The target is the ribbon-helix-helix protein CopG domain-containing protein from Candidatus Promineifilum.

Target sequence: MQSVTVQLPDQIYQRMRRLAHARNHSVEDVVARVLENALEEEVKSSEIDLLTQLAYLDDDDLWQAARTRVADDKAQRMQELVWKLQAEGLTPTDEEDADVLQRHAQQVMLIRAEAAALLAERGFEVHSLSRISM

Starting binder: MESFRELREIFKKNFRALESAPKPDAVEAYQIFIEKLQSFIDYAGDELDDDDDDDGDEFKQLLIVYKMLLKEFFKFFLFIIRLRKR

In silico complex, binder last:
Amino acid sequence: MQSVTVQLPDQIYQRMRRLAHARNHSVEDVVARVLENALEEEVKSSEIDLLTQLAYLDDDDLWQAARTRVADDKAQRMQELVWKLQAEGLTPTDEEDADVLQRHAQQVMLIRAEAAALLAERGFEVHSLSRISM
Amino acid sequence: MESFRELREIFKKNFRALESAPKPDAVEAYQIFIEKLQSFIDYAGDELDDDDDDDGDEFKQLLIVYKMLLKEFFKFFLFIIRLRKR
Repeated sequence: MQSVTVQLPDQIYQRMRRLAHARNHSVEDVVARVLENALEEEVKSSEIDLLTQLAYLDDDDLWQAARTRVADDKAQRMQELVWKLQAEGLTPTDEEDADVLQRHAQQVMLIRAEAAALLAERGFEVHSLSRISM
Repeated sequence: MESFRELREIFKKNFRALESAPKPDAVEAYQIFIEKLQSFIDYAGDELDDDDDDDGDEFKQLLIVYKMLLKEFFKFFLFIIRLRKR
């Protein structure tokens, strides 16, 4: 367990105190629970919100989203990790890098897949998107 | 249009399965994702060869894009499969 001290705006503190009183919990417990819920929603909503937000983009922004690529430095690191795993295996730090890069690659794939589908639904020809590498 | 939704739903459903998988099961979840998406692309490709519907042209283009996405990301997903062996 780690302890952190933060400065809260008075309005936020009073809301937390009222919630704590109403729920018969300490202020600390309410703050921890709110943070846990927000982090869980942020993980879920980052992917759902991302896909939902694509539907509201105008055509130009949607085309830009459909052409999203993994940044060159991330793609290079991904390739290095593949080679290293095949040759000798990964360190724990390498495994953390691989996890982060894999989640990023998943997001890029999701964005491109959904944007392409939305463009096709809008009546655009999307064949050119098949030429854009990772 | 219903085929677009079906393809999108397969993709999203299998992605959610990957997110939910405990680390020991993540390799299997990636294998299932790859297999289901590839099977749908292959099945839809076979159906399109027999179909002259005008809406099929837009879906054929989307299929080509999804095949490319699978191909481009496959080597990194295979990398995750190999981590399971450790």

None of these binders was made or tested; all structures and binding effects are predictions.

## Variant 1

Q: What does Y30→D + Q61→V + L62→S do to the starting binder?

A: It brings a large predicted loss, with no reliable binding pose. Originally, Y30 grazes target Q102 and Q106, Q61 hydrogen-bonds to the backbone of target V126 and H127, and L62 rests on target A116 and A117. Valine cannot make those bonds and serine offers little nonpolar surface, but the blame cannot be divided.

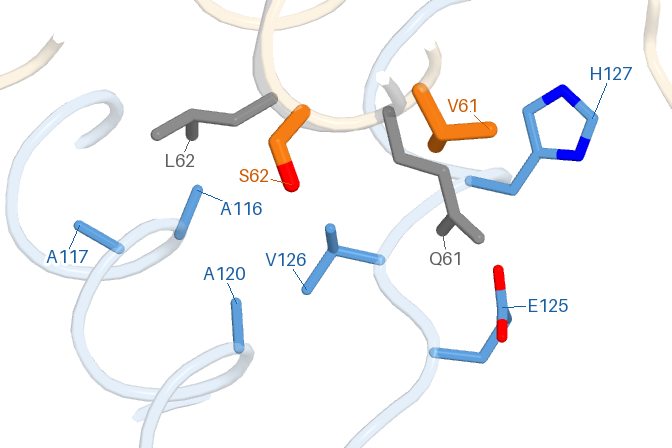
Q61→V + L62→S near target A116, A117, V126 and H127, with old side chains gray, new ones orange and target residues blue. These views use one predicted model apiece and draw its polar contacts as dashes; the text goes by what most predictions agree on, which may be fewer bonds.

## Variant 2

Q: How does F73→L, in helix 3, fare?

A: Predicted affinity is lower. The ring spans target A105, V108, M109 and M134, whereas leucine reaches only Q106 and M109. This broad nonpolar patch seems to need the larger side chain.

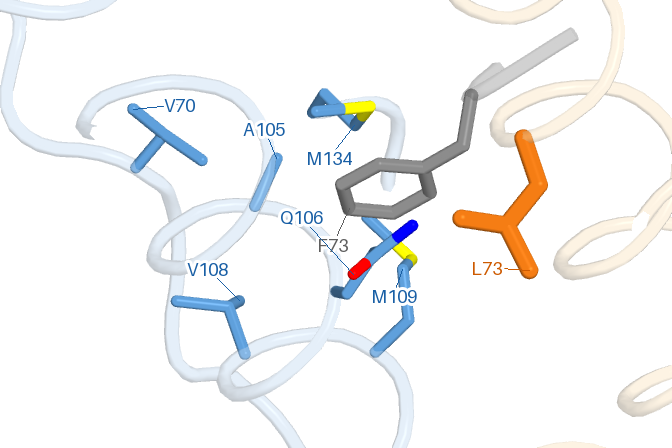
F73→L with target A105, V108, M109 and M134.

## Variant 3

Q: What follows from K23→L in helix 2?

A: A predicted loss. Lysine forms a salt bridge with target D99, while leucine finds no lasting partner. New contacts elsewhere apparently fail to replace the charge pair.

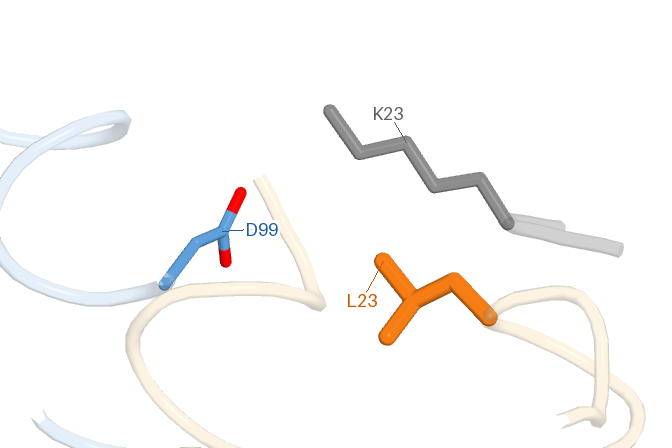
K23→L with target D99.

## Variant 4

Q: What happens with Y30→S alone?

A: Predicted affinity falls, and the pose becomes uncertain. Tyrosine only brushes target Q102 and Q106, so its contacts explain little. The ring may also support the binder's fold.

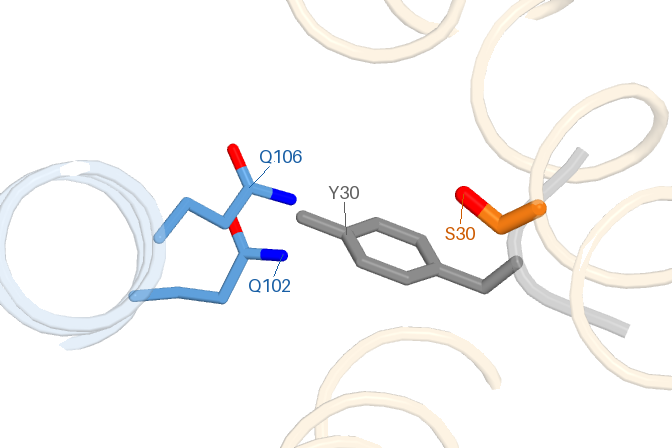
Y30→S with target Q102 and Q106.

## Variant 5

Q: And F73→Q + F79→W, both in helix 3?

A: The pair gives a predicted loss and no dependable pose. Glutamine brings a polar group to F73's nonpolar patch, while tryptophan adds bulk where F79 meets target L81, V82 and A98. Variant 2 makes the first edit suspect without clearing the second.

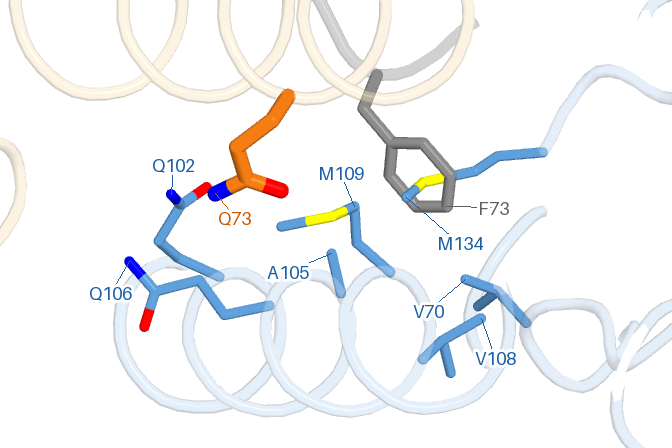
F73→Q with target A105, V108, M109 and M134.

## Variant 6

Q: What comes of K12→L + E58→R + E72→D?

A: Predicted affinity is higher, and this variant becomes the parent, the design that further edits build on. L12 keeps lysine's contact with target L51 but gives up the salt bridge to target E114. Where E58 only skimmed the surface, R58 hydrogen-bonds to the backbone of target A120 and lies against G123. D72 touches target S133 more lightly than glutamate did. Arginine's new bond is a plausible contributor, though no edit is isolated.

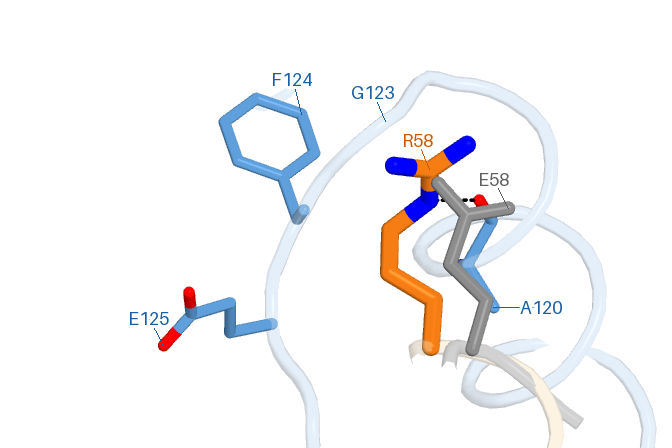
E58→R with target A120 and G123.

## Variant 7

Q: How does L69→I + L83→K compare with the parent?

A: It shows a predicted loss. I69 keeps leucine's contacts with target R112 and A113 and adds M109, but K83 barely reaches target L85, against which leucine packed. The binder's K23 salt bridge also disappears. Either edit could be responsible.

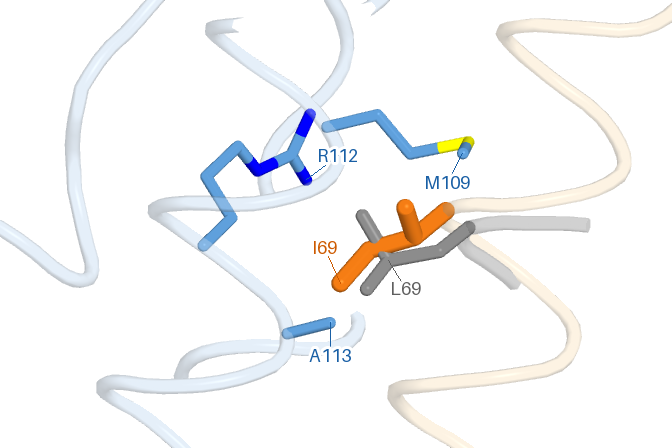
L69→I with target M109, R112 and A113.

## Variant 8

Q: What is the effect of G45→K in helix 2?

A: Predicted affinity is essentially unchanged, and the parent stays. Neither residue makes steady contact with the target, so the added charge has no evident partner there.

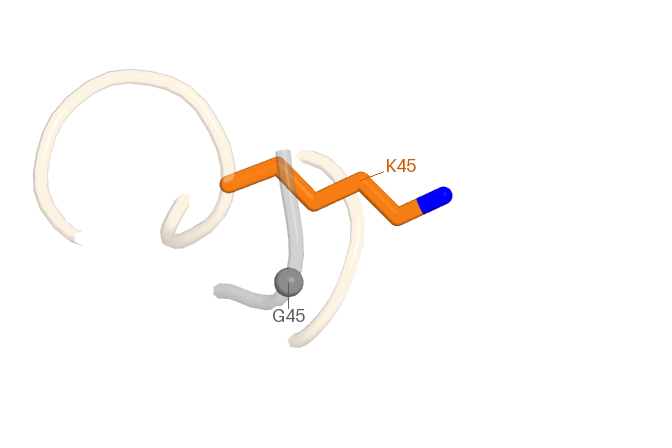
G45→K, with the old binder laid onto the new pose and no target residue close enough to draw.

## Variant 9

Q: Where does R58→A + V65→T lead?

A: To lower predicted affinity. Alanine loses arginine's hydrogen bond to target A120. Threonine gains one to the backbone of target V126, but of valine's packing against V126, L129 and S130, only L129 remains. Both changes thin the packing, and either may matter.

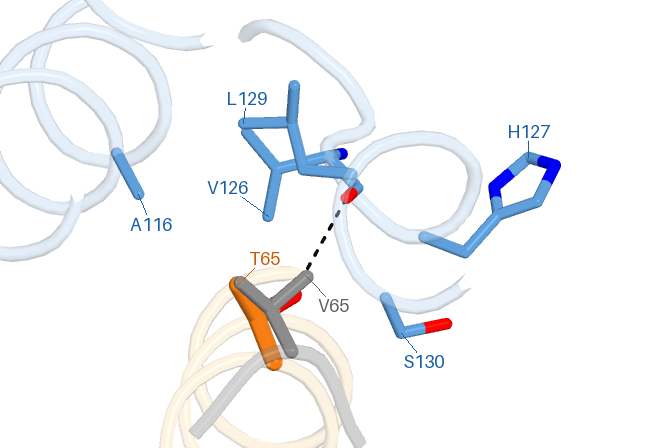
V65→T with target V126, L129 and S130.

## Variant 10

Q: What about L18→V in helix 1?

A: There is no clear predicted change, so the edit is not kept. Leucine just grazes target Q106 and valine loses that touch, which presumably contributes little.

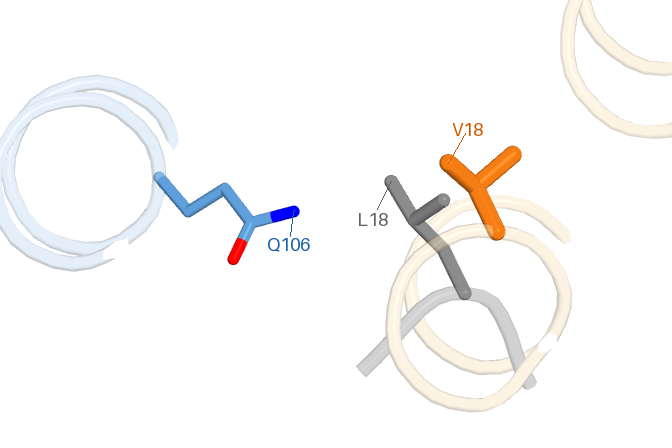
L18→V with target Q106.

## Variant 11

Q: What does V65→L + D72→E do?

A: Predicted affinity drops sharply, and no trustworthy pose emerges. D72 sits lightly against target I132, S133 and M134, and the starting binder already accommodated glutamate there. Suspicion therefore leans toward leucine crowding valine's site by target V126, L129 and S130.

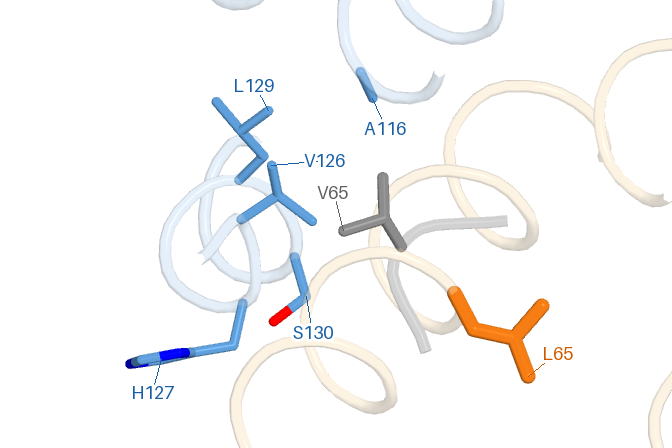
V65→L near target V126, L129 and S130, with the variant laid onto the earlier design's pose.

## Variant 12

Q: How does L12→I + L18→N + D72→P turn out?

A: The predicted loss is large, and the pose is unresolved. In the parent, L12 packs against target L51, while the other two touch the target only lightly. Proline lacks the backbone NH needed within a helix and may disrupt helix 3, though the other edits could contribute.

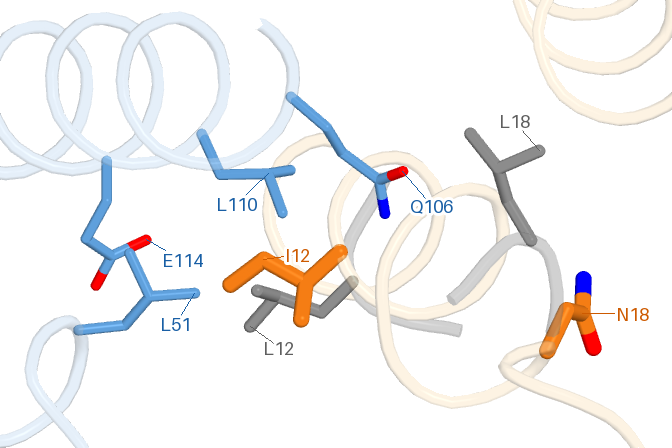
L12→I + L18→N with target L51 and Q106.

## Variant 13

Q: What results from D55→H + Q61→V + L83→Q?

A: Much lower predicted affinity, without a credible pose. D55 has no steady target contact, L83 leans on target L85, and Q61 hydrogen-bonds to target V126 and H127. Both variants containing Q61→V lose their pose, suggesting that these bonds matter, but neither tests it alone.

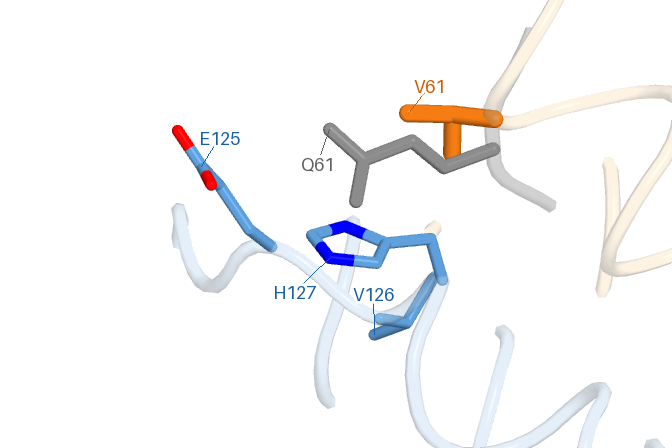
Q61→V near target E125, V126 and H127, with the variant laid onto the earlier design's pose.

## Variant 14

Q: What does R82→E + R86→Q do at the binder's C-terminal end?

A: It yields a predicted gain and becomes the parent. Neither arginine engages the target steadily, nor does E82, and Q86 merely brushes target L85. The contacts do not explain the gain; removing positive charge from this end might play a part.

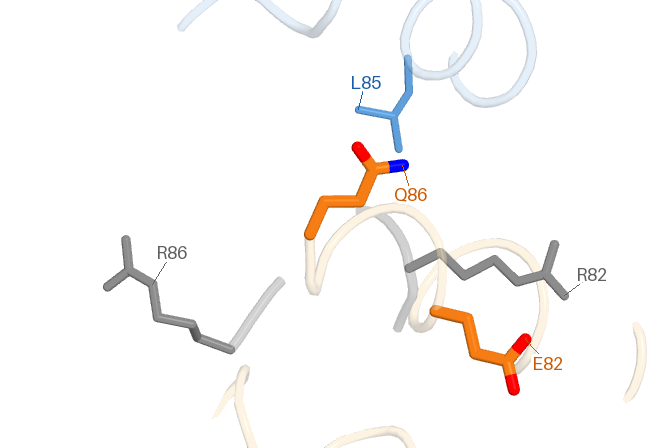
R82→E + R86→Q with target L85.

## Variant 15

Q: How does L69→I fare by itself?

A: Predicted affinity is far lower. Both residues contact target M109, R112 and A113, and binder D72 even gains a salt bridge to R112, so the contacts offer no explanation. Isoleucine branches next to the backbone and may suit this helical site less well, which would also fit variant 7.

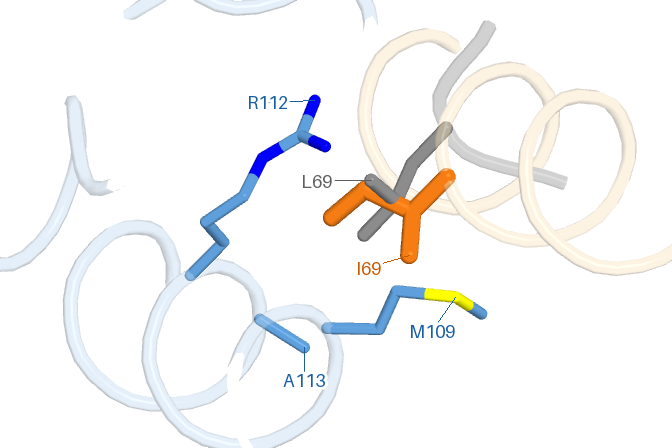
L69→I with target M109, R112 and A113.

## Variant 16

Q: What happens with R58→H?

A: Predicted affinity holds about level, and the parent keeps arginine. Histidine retains the hydrogen bond to the backbone of target A120 and packs there instead of on G123 and F124. That bond may matter more than a full positive charge.

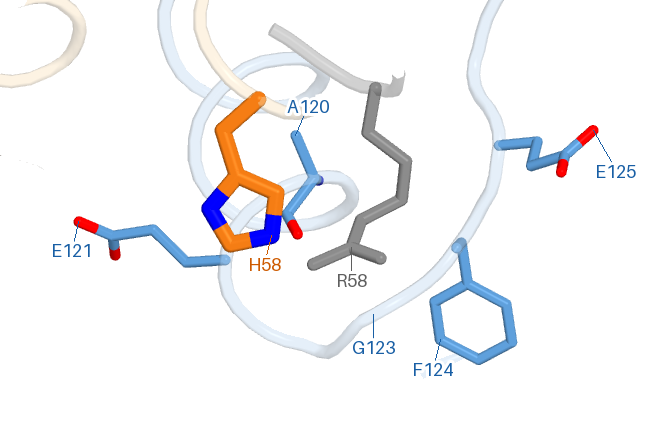
R58→H with target A120, G123 and F124.

## Variant 17

Q: What follows from F79→Y in helix 3?

A: A predicted gain, and the edit is kept. In the parent, phenylalanine packs only against target V82. Tyrosine also reaches target M78 and Q79 and hydrogen-bonds to Q79, while binder D72 gains a salt bridge to target R112. The hydroxyl probably suits a site where nonpolar surface borders a polar partner.

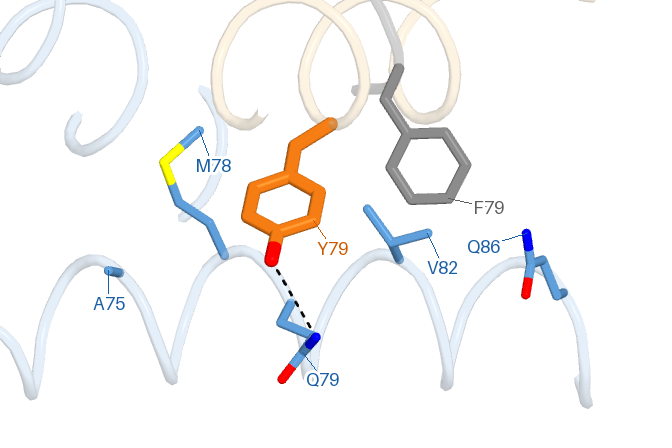
F79→Y with target M78, Q79 and V82.

## The resulting binder

Variant 17 is the best overall, carrying K12→L + E58→R + E72→D + F79→Y + R82→E + R86→Q. Its predicted affinity is far higher than the starting binder's, and its interface is modelled with confidence.

Final binder: MESFRELREIFLKNFRALESAPKPDAVEAYQIFIEKLQSFIDYAGDELDDDDDDDGDRFKQLLIVYKMLLKDFFKFFLYIIELRKQ

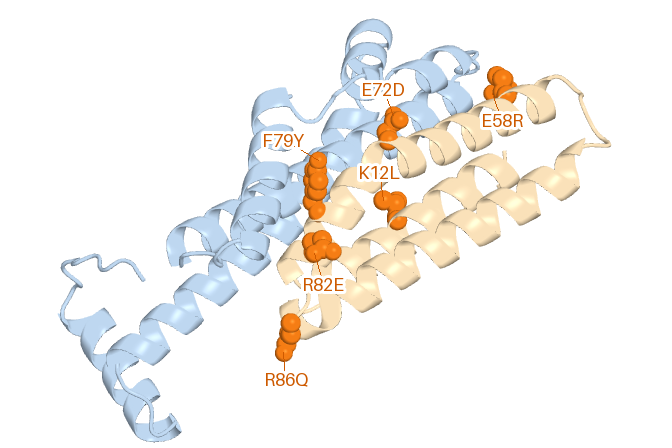
The final complex, with the target pale blue, the binder pale orange and side chains that differ from the start as orange spheres.

## What this target wants

The predictions favor a nonpolar core around target M109, L110 and A113, supplied by binder F11, F15, L69 and F73. Position 73 does best with its aromatic ring, and position 69 with leucine. Nearby, valine appears to fit position 65, although its replacements were never tried alone.

Around that core, the predictions favor polar groups with specific partners: binder K23 for target D99, tyrosine at 79 for target Q79, and arginine or histidine at 58 for the backbone of target A120. Binder Y30, which ends up hydrogen-bonding to target Q102 and Q106, is worth keeping, as is probably Q61 against target V126 and H127. Positions 18 and 45 tolerate valine and lysine, respectively, without benefit.

The predictions argue against shrinking binder residues 30 or 73, removing the charge at 23, or placing isoleucine at 69. Combined edits also cast doubt on proline within helix 3, valine at 61 and polar replacements for L83.